Designing a minibinder against a Lysobacter PilZ domain-containing protein

The target was a PilZ domain-containing protein from Lysobacter: MTTEGNETGGRRAPRQAVDVLVPVVNAMTQRAMGLTRDISRGGMKMQVVEPLVDQALYQVRMELPMGEGRLPVEAGAQVVRQQREPDGAVLVGLRFVHLETAHRERLGDWLLASGVDAGTS

The starting minibinder was: QKSEEEKSIISLVKRIIKKLEKEPPEDVKFNAESYYEFFKDIGLVPESFEELKKKVEKMEPEEVKKELIKVLKEILKKLEQ

A model of the two together, with the target as the first chain:
Amino acid sequence: MTTEGNETGGRRAPRQAVDVLVPVVNAMTQRAMGLTRDISRGGMKMQVVEPLVDQALYQVRMELPMGEGRLPVEAGAQVVRQQREPDGAVLVGLRFVHLETAHRERLGDWLLASGVDAGTS
Amino acid sequence: QKSEEEKSIISLVKRIIKKLEKEPPEDVKFNAESYYEFFKDIGLVPESFEELKKKVEKMEPEEVKKELIKVLKEILKKLEQ
Repeated sequence: MTTEGNETGGRRAPRQAVDVLVPVVNAMTQRAMGLTRDISRGGMKMQVVEPLVDQALYQVRMELPMGEGRLPVEAGAQVVRQQREPDGAVLVGLRFVHLETAHRERLGDWLLASGVDAGTS
Repeated sequence: QKSEEEKSIISLVKRIIKKLEKEPPEDVKFNAESYYEFFKDIGLVPESFEELKKKVEKMEPEEVKKELIKVLKEILKKLEQ
């Protein structure tokens, strides 16, 4: 198998990412990591205050705005991509590798609400 | 002369300002504390931001949006000098 047998999963996920600016905290150090560019079921893109270690695992925490409240989401995330832009921005792609059930459900609820608000399904 | 760290922070502040300009005022007011905490964590809270934080709950959302953007532009100007 030259590719993962799960190409179907990737193709079945249009409109998976929500453009959103949410502060992200390193849950192990309690320090600010950066601000999201987008969030999807499987990961996020983040503009970070300082470069992260390529391929490293981070425990991240964020509060997703929903209605009048905020949904706390914590995840283990792996740096899979990192680029420094000419203007100094450091952009990081992270893949979620661990979410406890409650946090996965909150993320899913948030994504669904965000997609419904965009007028597509 | 800007260090790499300063350039990264300048980019982040510019992005926040652009995002706030597009956000509905109600969302800006709702999220104002989160923005304050972010800037506090990175050590960039001028007195004007502290003053805004003290009165934000009593302000109308449109006023909060205008004042928060003004404070962030003040921060940006100091970073870019």

Every structure described here, and every gain, loss or tie in binding, was a computational estimate rather than a measurement.

1. Mutating binder Phe30 to Tyr was worth a look, because it impaired predicted binding. From helix 2, the phenylalanine had rested against target Glu68, Gly69 and Arg70, with a backbone hydrogen bond to that arginine. Tyrosine added only a hydroxyl, which may have been awkward to accommodate beside this loop, but the mutant could not be placed reliably enough to tell. The starting design remained the current lead.

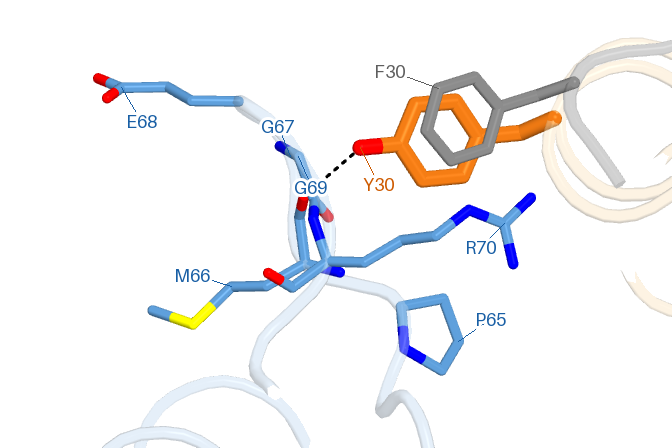
Binder Phe30 to Tyr, with the old side chain in gray, the new one in orange and target residues Pro65 through Arg70 in blue. The close-ups each come from a single predicted structure, whose polar contacts are dashed; the description keeps to bonds found in a majority of the models.

2. Honestly, the binder's Ser11 to His mutant looked like a step backward in the predictions. This helix 1 serine had hydrogen-bonded to target Gln47 and sat against target Ala89. The mutant had no dependable docked arrangement, so I could only infer that an imidazole ring was too bulky for the space. Serine stayed.

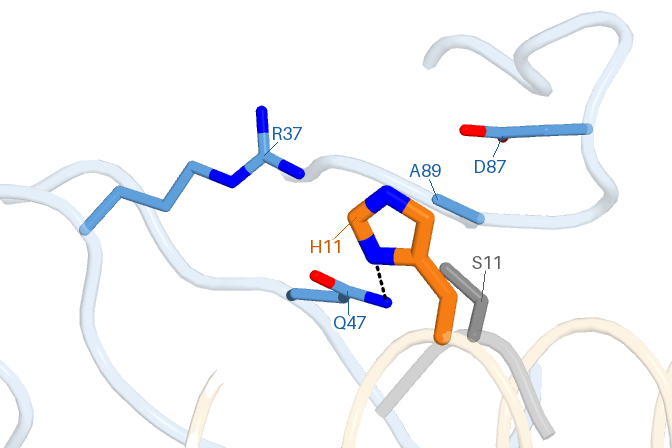
Binder Ser11 to His, beside target Arg37, Gln47, Asp87 and Ala89.

3. Predicted affinity after mutating binder Asn31 to Met stood far above that of the current lead. The asparagine, on helix 2, had hydrogen-bonded to target Arg70, whereas methionine lay against target Val22 and Pro65. A long, flexible side chain probably suited that nonpolar patch better than a short amide. Binder Lys19 and Asp41 also gained hydrogen bonds to the backbone of target Asp19 and Ala32, respectively. This mutant became the current lead.

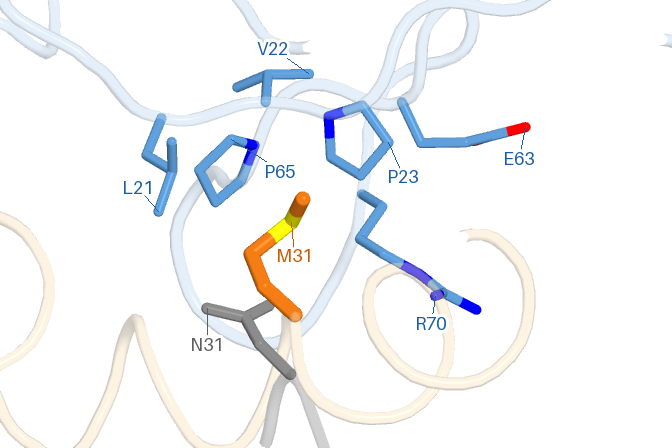
Binder Asn31 to Met, near target Val22, Pro23, Pro65 and Arg70.

4. Here was the call for binder Phe38 to Asp: predicted binding was sharply down. The helix 2 ring had covered target Pro23, Ala32, Gly34, Leu35 and Val49, a broad hydrophobic surface. No trustworthy complex emerged for the mutant, but a small carboxylate would be expected to cover little of that surface and be costly to bury. The mutation was dropped.

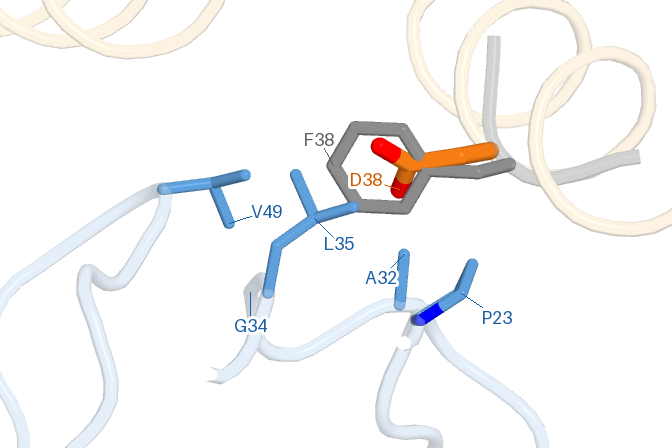
Binder Phe38 to Asp, laid onto the earlier design's pose, with target Pro23, Ala32, Gly34, Leu35 and Val49.

5. Binder Met31 to Arg deserved a look, because it left modelled binding about where it was. Arginine kept the contact with target Pro65 but gave up target Val22. Binder Leu12 picked up target Val49, while binder Lys19 and Tyr35 lost hydrogen bonds to the target backbone. Arginine's long hydrocarbon stem may have stood in for methionine, suggesting that reaching the proline mattered more than being uncharged. The current lead kept Met31.

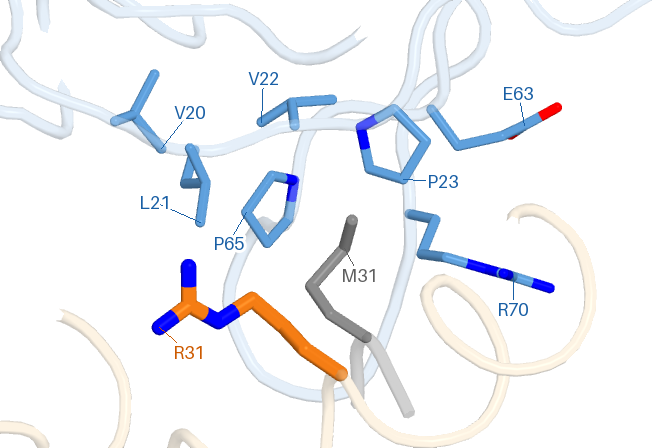
Binder Met31 to Arg, near target Val22, Glu63, Pro65 and Arg70.

6. Frankly, the binder's Lys7 to Arg mutant looked like a wash for computed binding. The helix 1 lysine had only grazed target Asp87 and Gly88, and arginine found no lasting partner. Exchanging one positive side chain for another at the rim apparently mattered little, and lysine was retained.

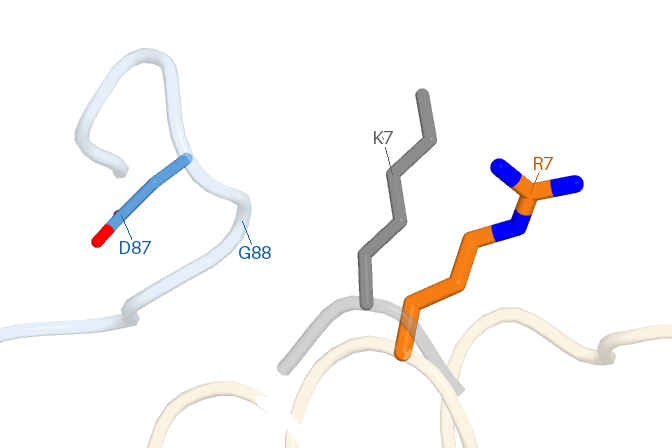
Binder Lys7 to Arg, with target Asp87 and Gly88.

7. Expected affinity after binder Phe38 to Ile fell far below that of the current lead. This mutant also lacked a convincing placement on the target. Since isoleucine is hydrophobic, the round suggested that greasiness alone was insufficient: spanning the target surface from Pro23 to Val49 probably took the reach and flat face of a ring. Phenylalanine stayed.

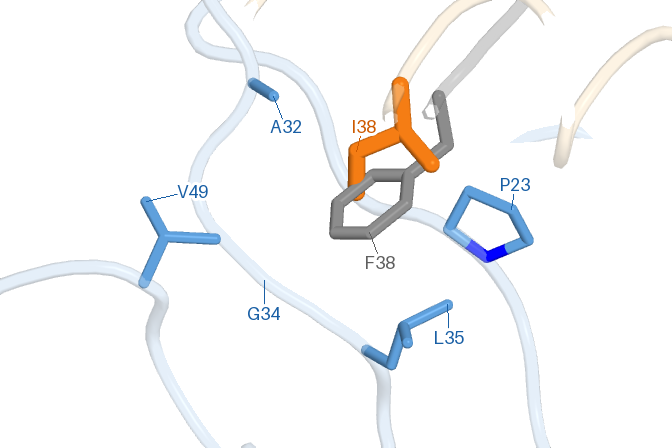
Binder Phe38 to Ile, with target Pro23, Ala32, Gly34, Leu35 and Val49.

8. The call for binder Ile42 to Ala was that predicted binding dropped steeply. Isoleucine, a turn along helix 2 from binder Phe38, had merely brushed target Ala32 and Val49, and alanine made no persistent contact. Such a small change at the interface did not explain so large a loss. Perhaps isoleucine braced the neighbouring ring or the binder's own fold. It was kept.

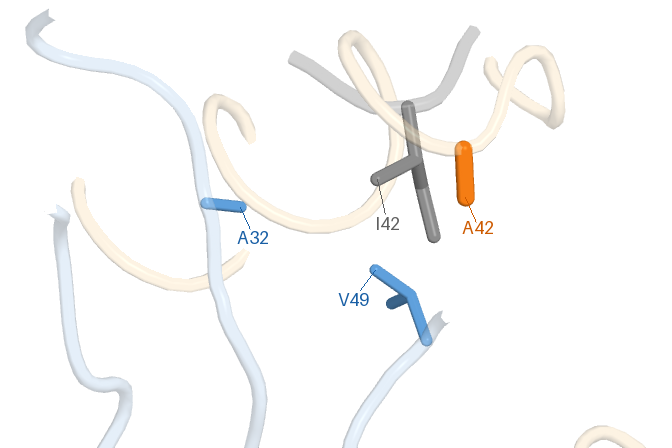
Binder Ile42 to Ala, with target Ala32 and Val49.

9. Binder Lys19 to Ala merited a look, because it weakened predicted binding. From helix 1, lysine had stretched along target Val20 and Leu21 and hydrogen-bonded to the backbone of target Asp19. Alanine reached only the leucine. Elsewhere, binder Ser11 and Tyr35 lost hydrogen bonds, and binder Ser34 lost contact with target Pro23. The long side chain plausibly helped seat the binder along this strand, and the current lead retained it.

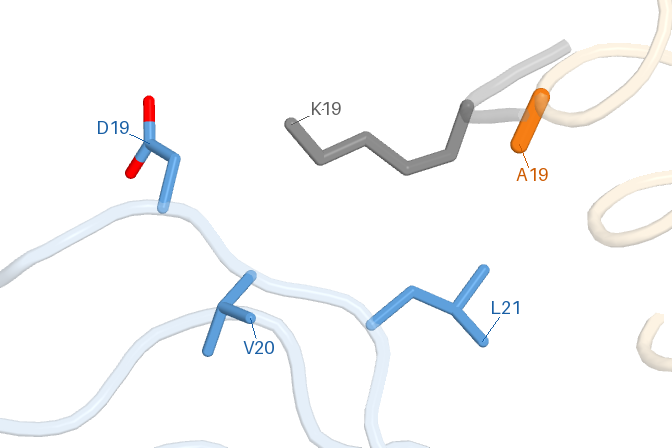
Binder Lys19 to Ala, alongside target Asp19, Val20 and Leu21.

10. In all honesty, the binder's Glu4 to Ala mutant looked like a tie in the predictions. Glutamate, early in helix 1, had formed a salt bridge with target Arg84, while alanine only skimmed target Arg84 and Gly88. Exposed ion pairs often contribute little because water competes for both charges, which may have been the case here. The mutation was not carried forward.

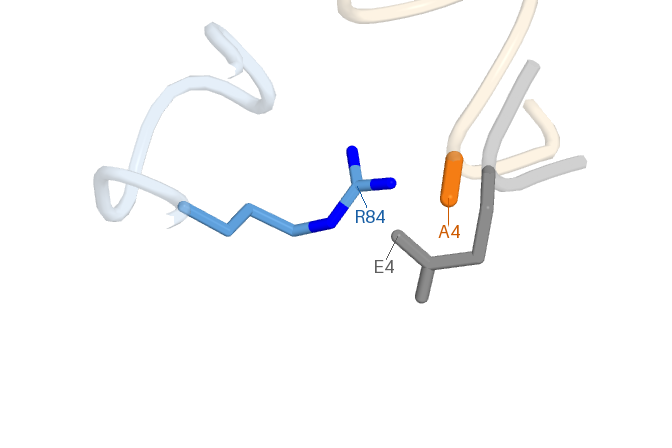
Binder Glu4 to Ala, with target Arg84.

11. Computed affinity after the paired binder mutations Glu4 to Ser and Phe38 to Tyr stood below that of the current lead. Serine gave up the salt bridge to target Arg84, while tyrosine covered the same target residues as phenylalanine. Because alanine had been tolerated at binder position 4, I suspected the cost of putting tyrosine's hydroxyl near a nonpolar surface. Neither mutation was tested alone, however, and both were discarded.

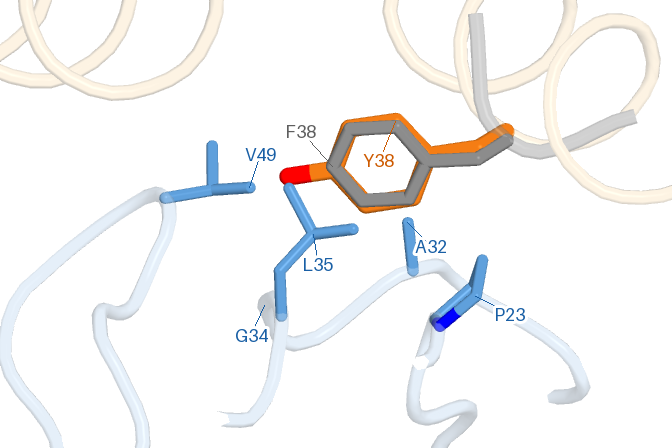
Binder Phe38 to Tyr, with target Pro23, Ala32, Gly34, Leu35 and Val49.

12. Here was the verdict on binder Ser11 to Ala: predicted binding was up by a wide margin. Serine had hydrogen-bonded to target Gln47 and Asp87. Alanine surrendered those bonds and nestled against target Asp87 and Ala89, while binder Arg15 gained contact with target Gln47 and binder Ser8 bonded to the backbone of target Val49. Together with the histidine round, this suggested a tight spot where a hydroxyl did not repay the cost of shedding water. The mutant became the current lead.

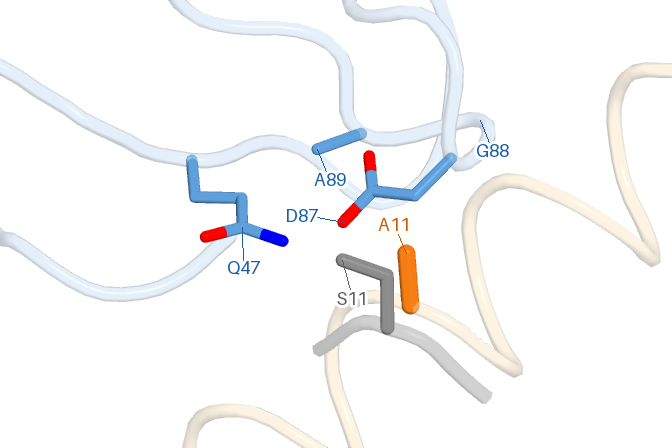
Binder Ser11 to Ala, beside target Gln47, Asp87, Gly88 and Ala89.

13. Binder Asp27 to Glu was worth a look, because it hardly moved modelled binding. Neither side chain at this helix 2 position made sustained contact with the target. Adding a methylene while preserving the charge presumably changed nothing the target could sense, and aspartate stayed.

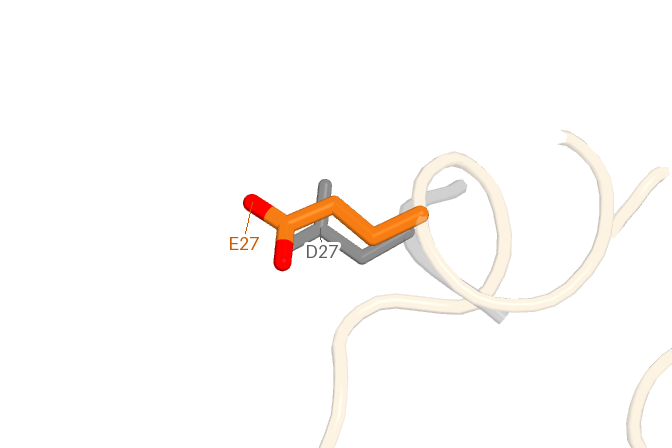
Binder Asp27 to Glu, with no target residue close enough to be drawn.

14. Honestly, the binder carrying both Phe30 to Val and Glu33 to Gln looked like an improvement in predicted binding. Valine preserved the contacts with target Pro65, Glu68, Gly69 and Arg70, including the backbone hydrogen bond. Glutamine, also on helix 2, lightly touched target Arg70, where glutamate had made no regular contact. Binder Ile9 gained contact with target Val49, and binder Met31 with target Val22 and Arg70. A smaller residue beside the loop may have let the helices settle, but the credit could not be divided between the mutations. Both entered the current lead.

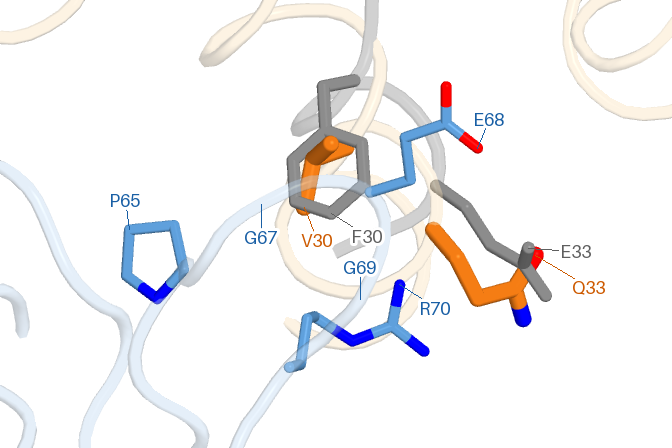
Binder Phe30 to Val and Glu33 to Gln, with target Pro65, Gly67, Glu68, Gly69 and Arg70.

15. Predicted affinity after binder Ser8 to Ile stood level with that of the current lead. On helix 1, a hydrogen bond to the backbone of target Val48 gave way to nonpolar contact with target Val49 and Val90. Binder Glu37 gained a salt bridge to target Arg70, while binder Lys19 lost its salt bridge to target Asp19 and its contact with target Val20. The gains and losses seemingly cancelled, and serine remained.

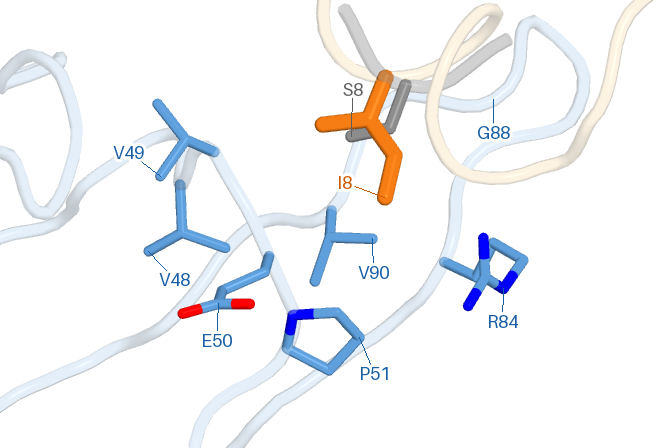
Binder Ser8 to Ile, near target Val48, Val49, Glu50 and Val90.

16. The call for binder Leu72 to Phe was that computed binding stayed flat. This position lay on helix 4, and neither residue engaged the target consistently. Binder Phe38 gained contact with target Met33, and binder Ile42 with target Val49, but these indirect adjustments brought no evident benefit. Leucine was retained.

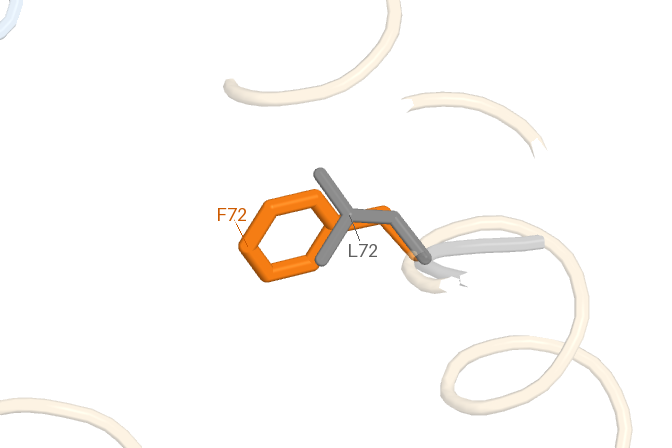
Binder Leu72 to Phe, with no target residue near enough to be drawn.

17. Binder Ile9 to Gly deserved a look, because it left predicted binding essentially unchanged. Isoleucine had leaned from helix 1 onto target Val49, and glycine lost that contact. Glycine also tends to destabilize helices, so a penalty would have been reasonable to expect. Its absence suggested that this particular contact was dispensable. The current lead kept isoleucine.

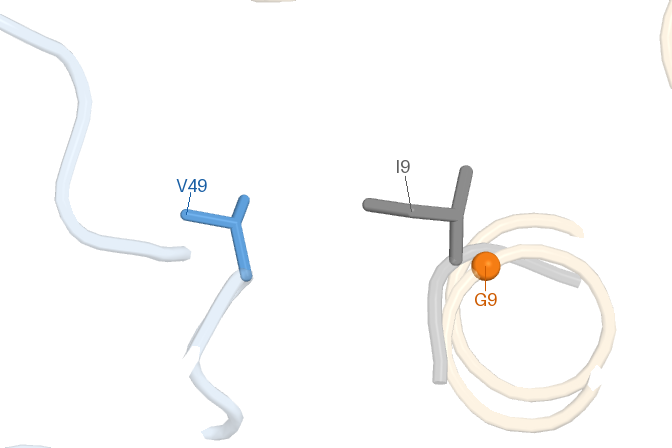
Binder Ile9 to Gly, with target Val49.

The best design overall came from round 14 and was predicted to bind far better than the starting minibinder. It carried Ser11 to Ala, Phe30 to Val, Asn31 to Met and Glu33 to Gln, and its interface was modelled with confidence.

Its sequence was: QKSEEEKSIIALVKRIIKKLEKEPPEDVKVMAQSYYEFFKDIGLVPESFEELKKKVEKMEPEEVKKELIKVLKEILKKLEQ

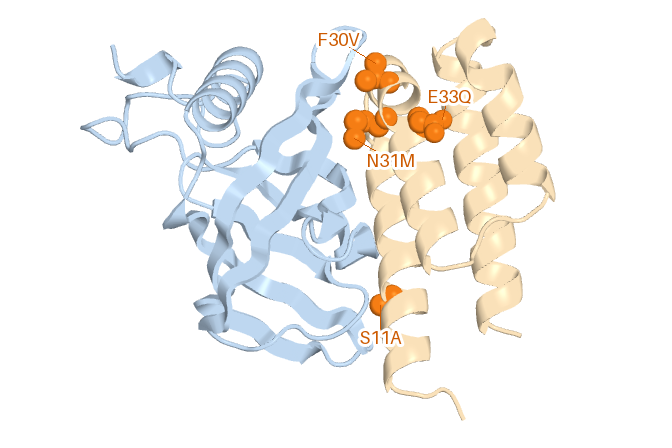
The whole final complex, with the target in pale blue, the binder in pale orange and the side chains that differ from the start as orange spheres.

So what did this target want? The predictions favored a largely nonpolar interface built from the binder's first two helices. On helix 2, they favored Phe38 over the target patch of Pro23, Ala32, Gly34, Leu35 and Val49, with binder Ile42 beside it. Binder position 31 called for a side chain long enough to reach target Pro65, with methionine and arginine serving about equally. Binder Val30 and Gln33 were favored as a pair. On helix 1, the predictions favored a small, nonpolar alanine at position 11, against target Asp87 and Ala89, and a long lysine at position 19, along target Asp19 to Leu21. Binder Leu12, Ile16 and Tyr35 also lay against target Leu35, although they were never varied.

The changes to avoid in the binder, by these predictions, were above all aspartate or isoleucine at position 38 and alanine at 42, followed by histidine at 11, alanine at 19 and tyrosine at 30. Tyrosine at 38 was suspect, though never isolated. The single mutations tried at binder positions 4, 7, 8, 9, 27 and 72 made little difference. Both of the large predicted gains came from exchanging a short, hydrogen-bonding side chain for a nonpolar one that appeared to fit its patch of the target.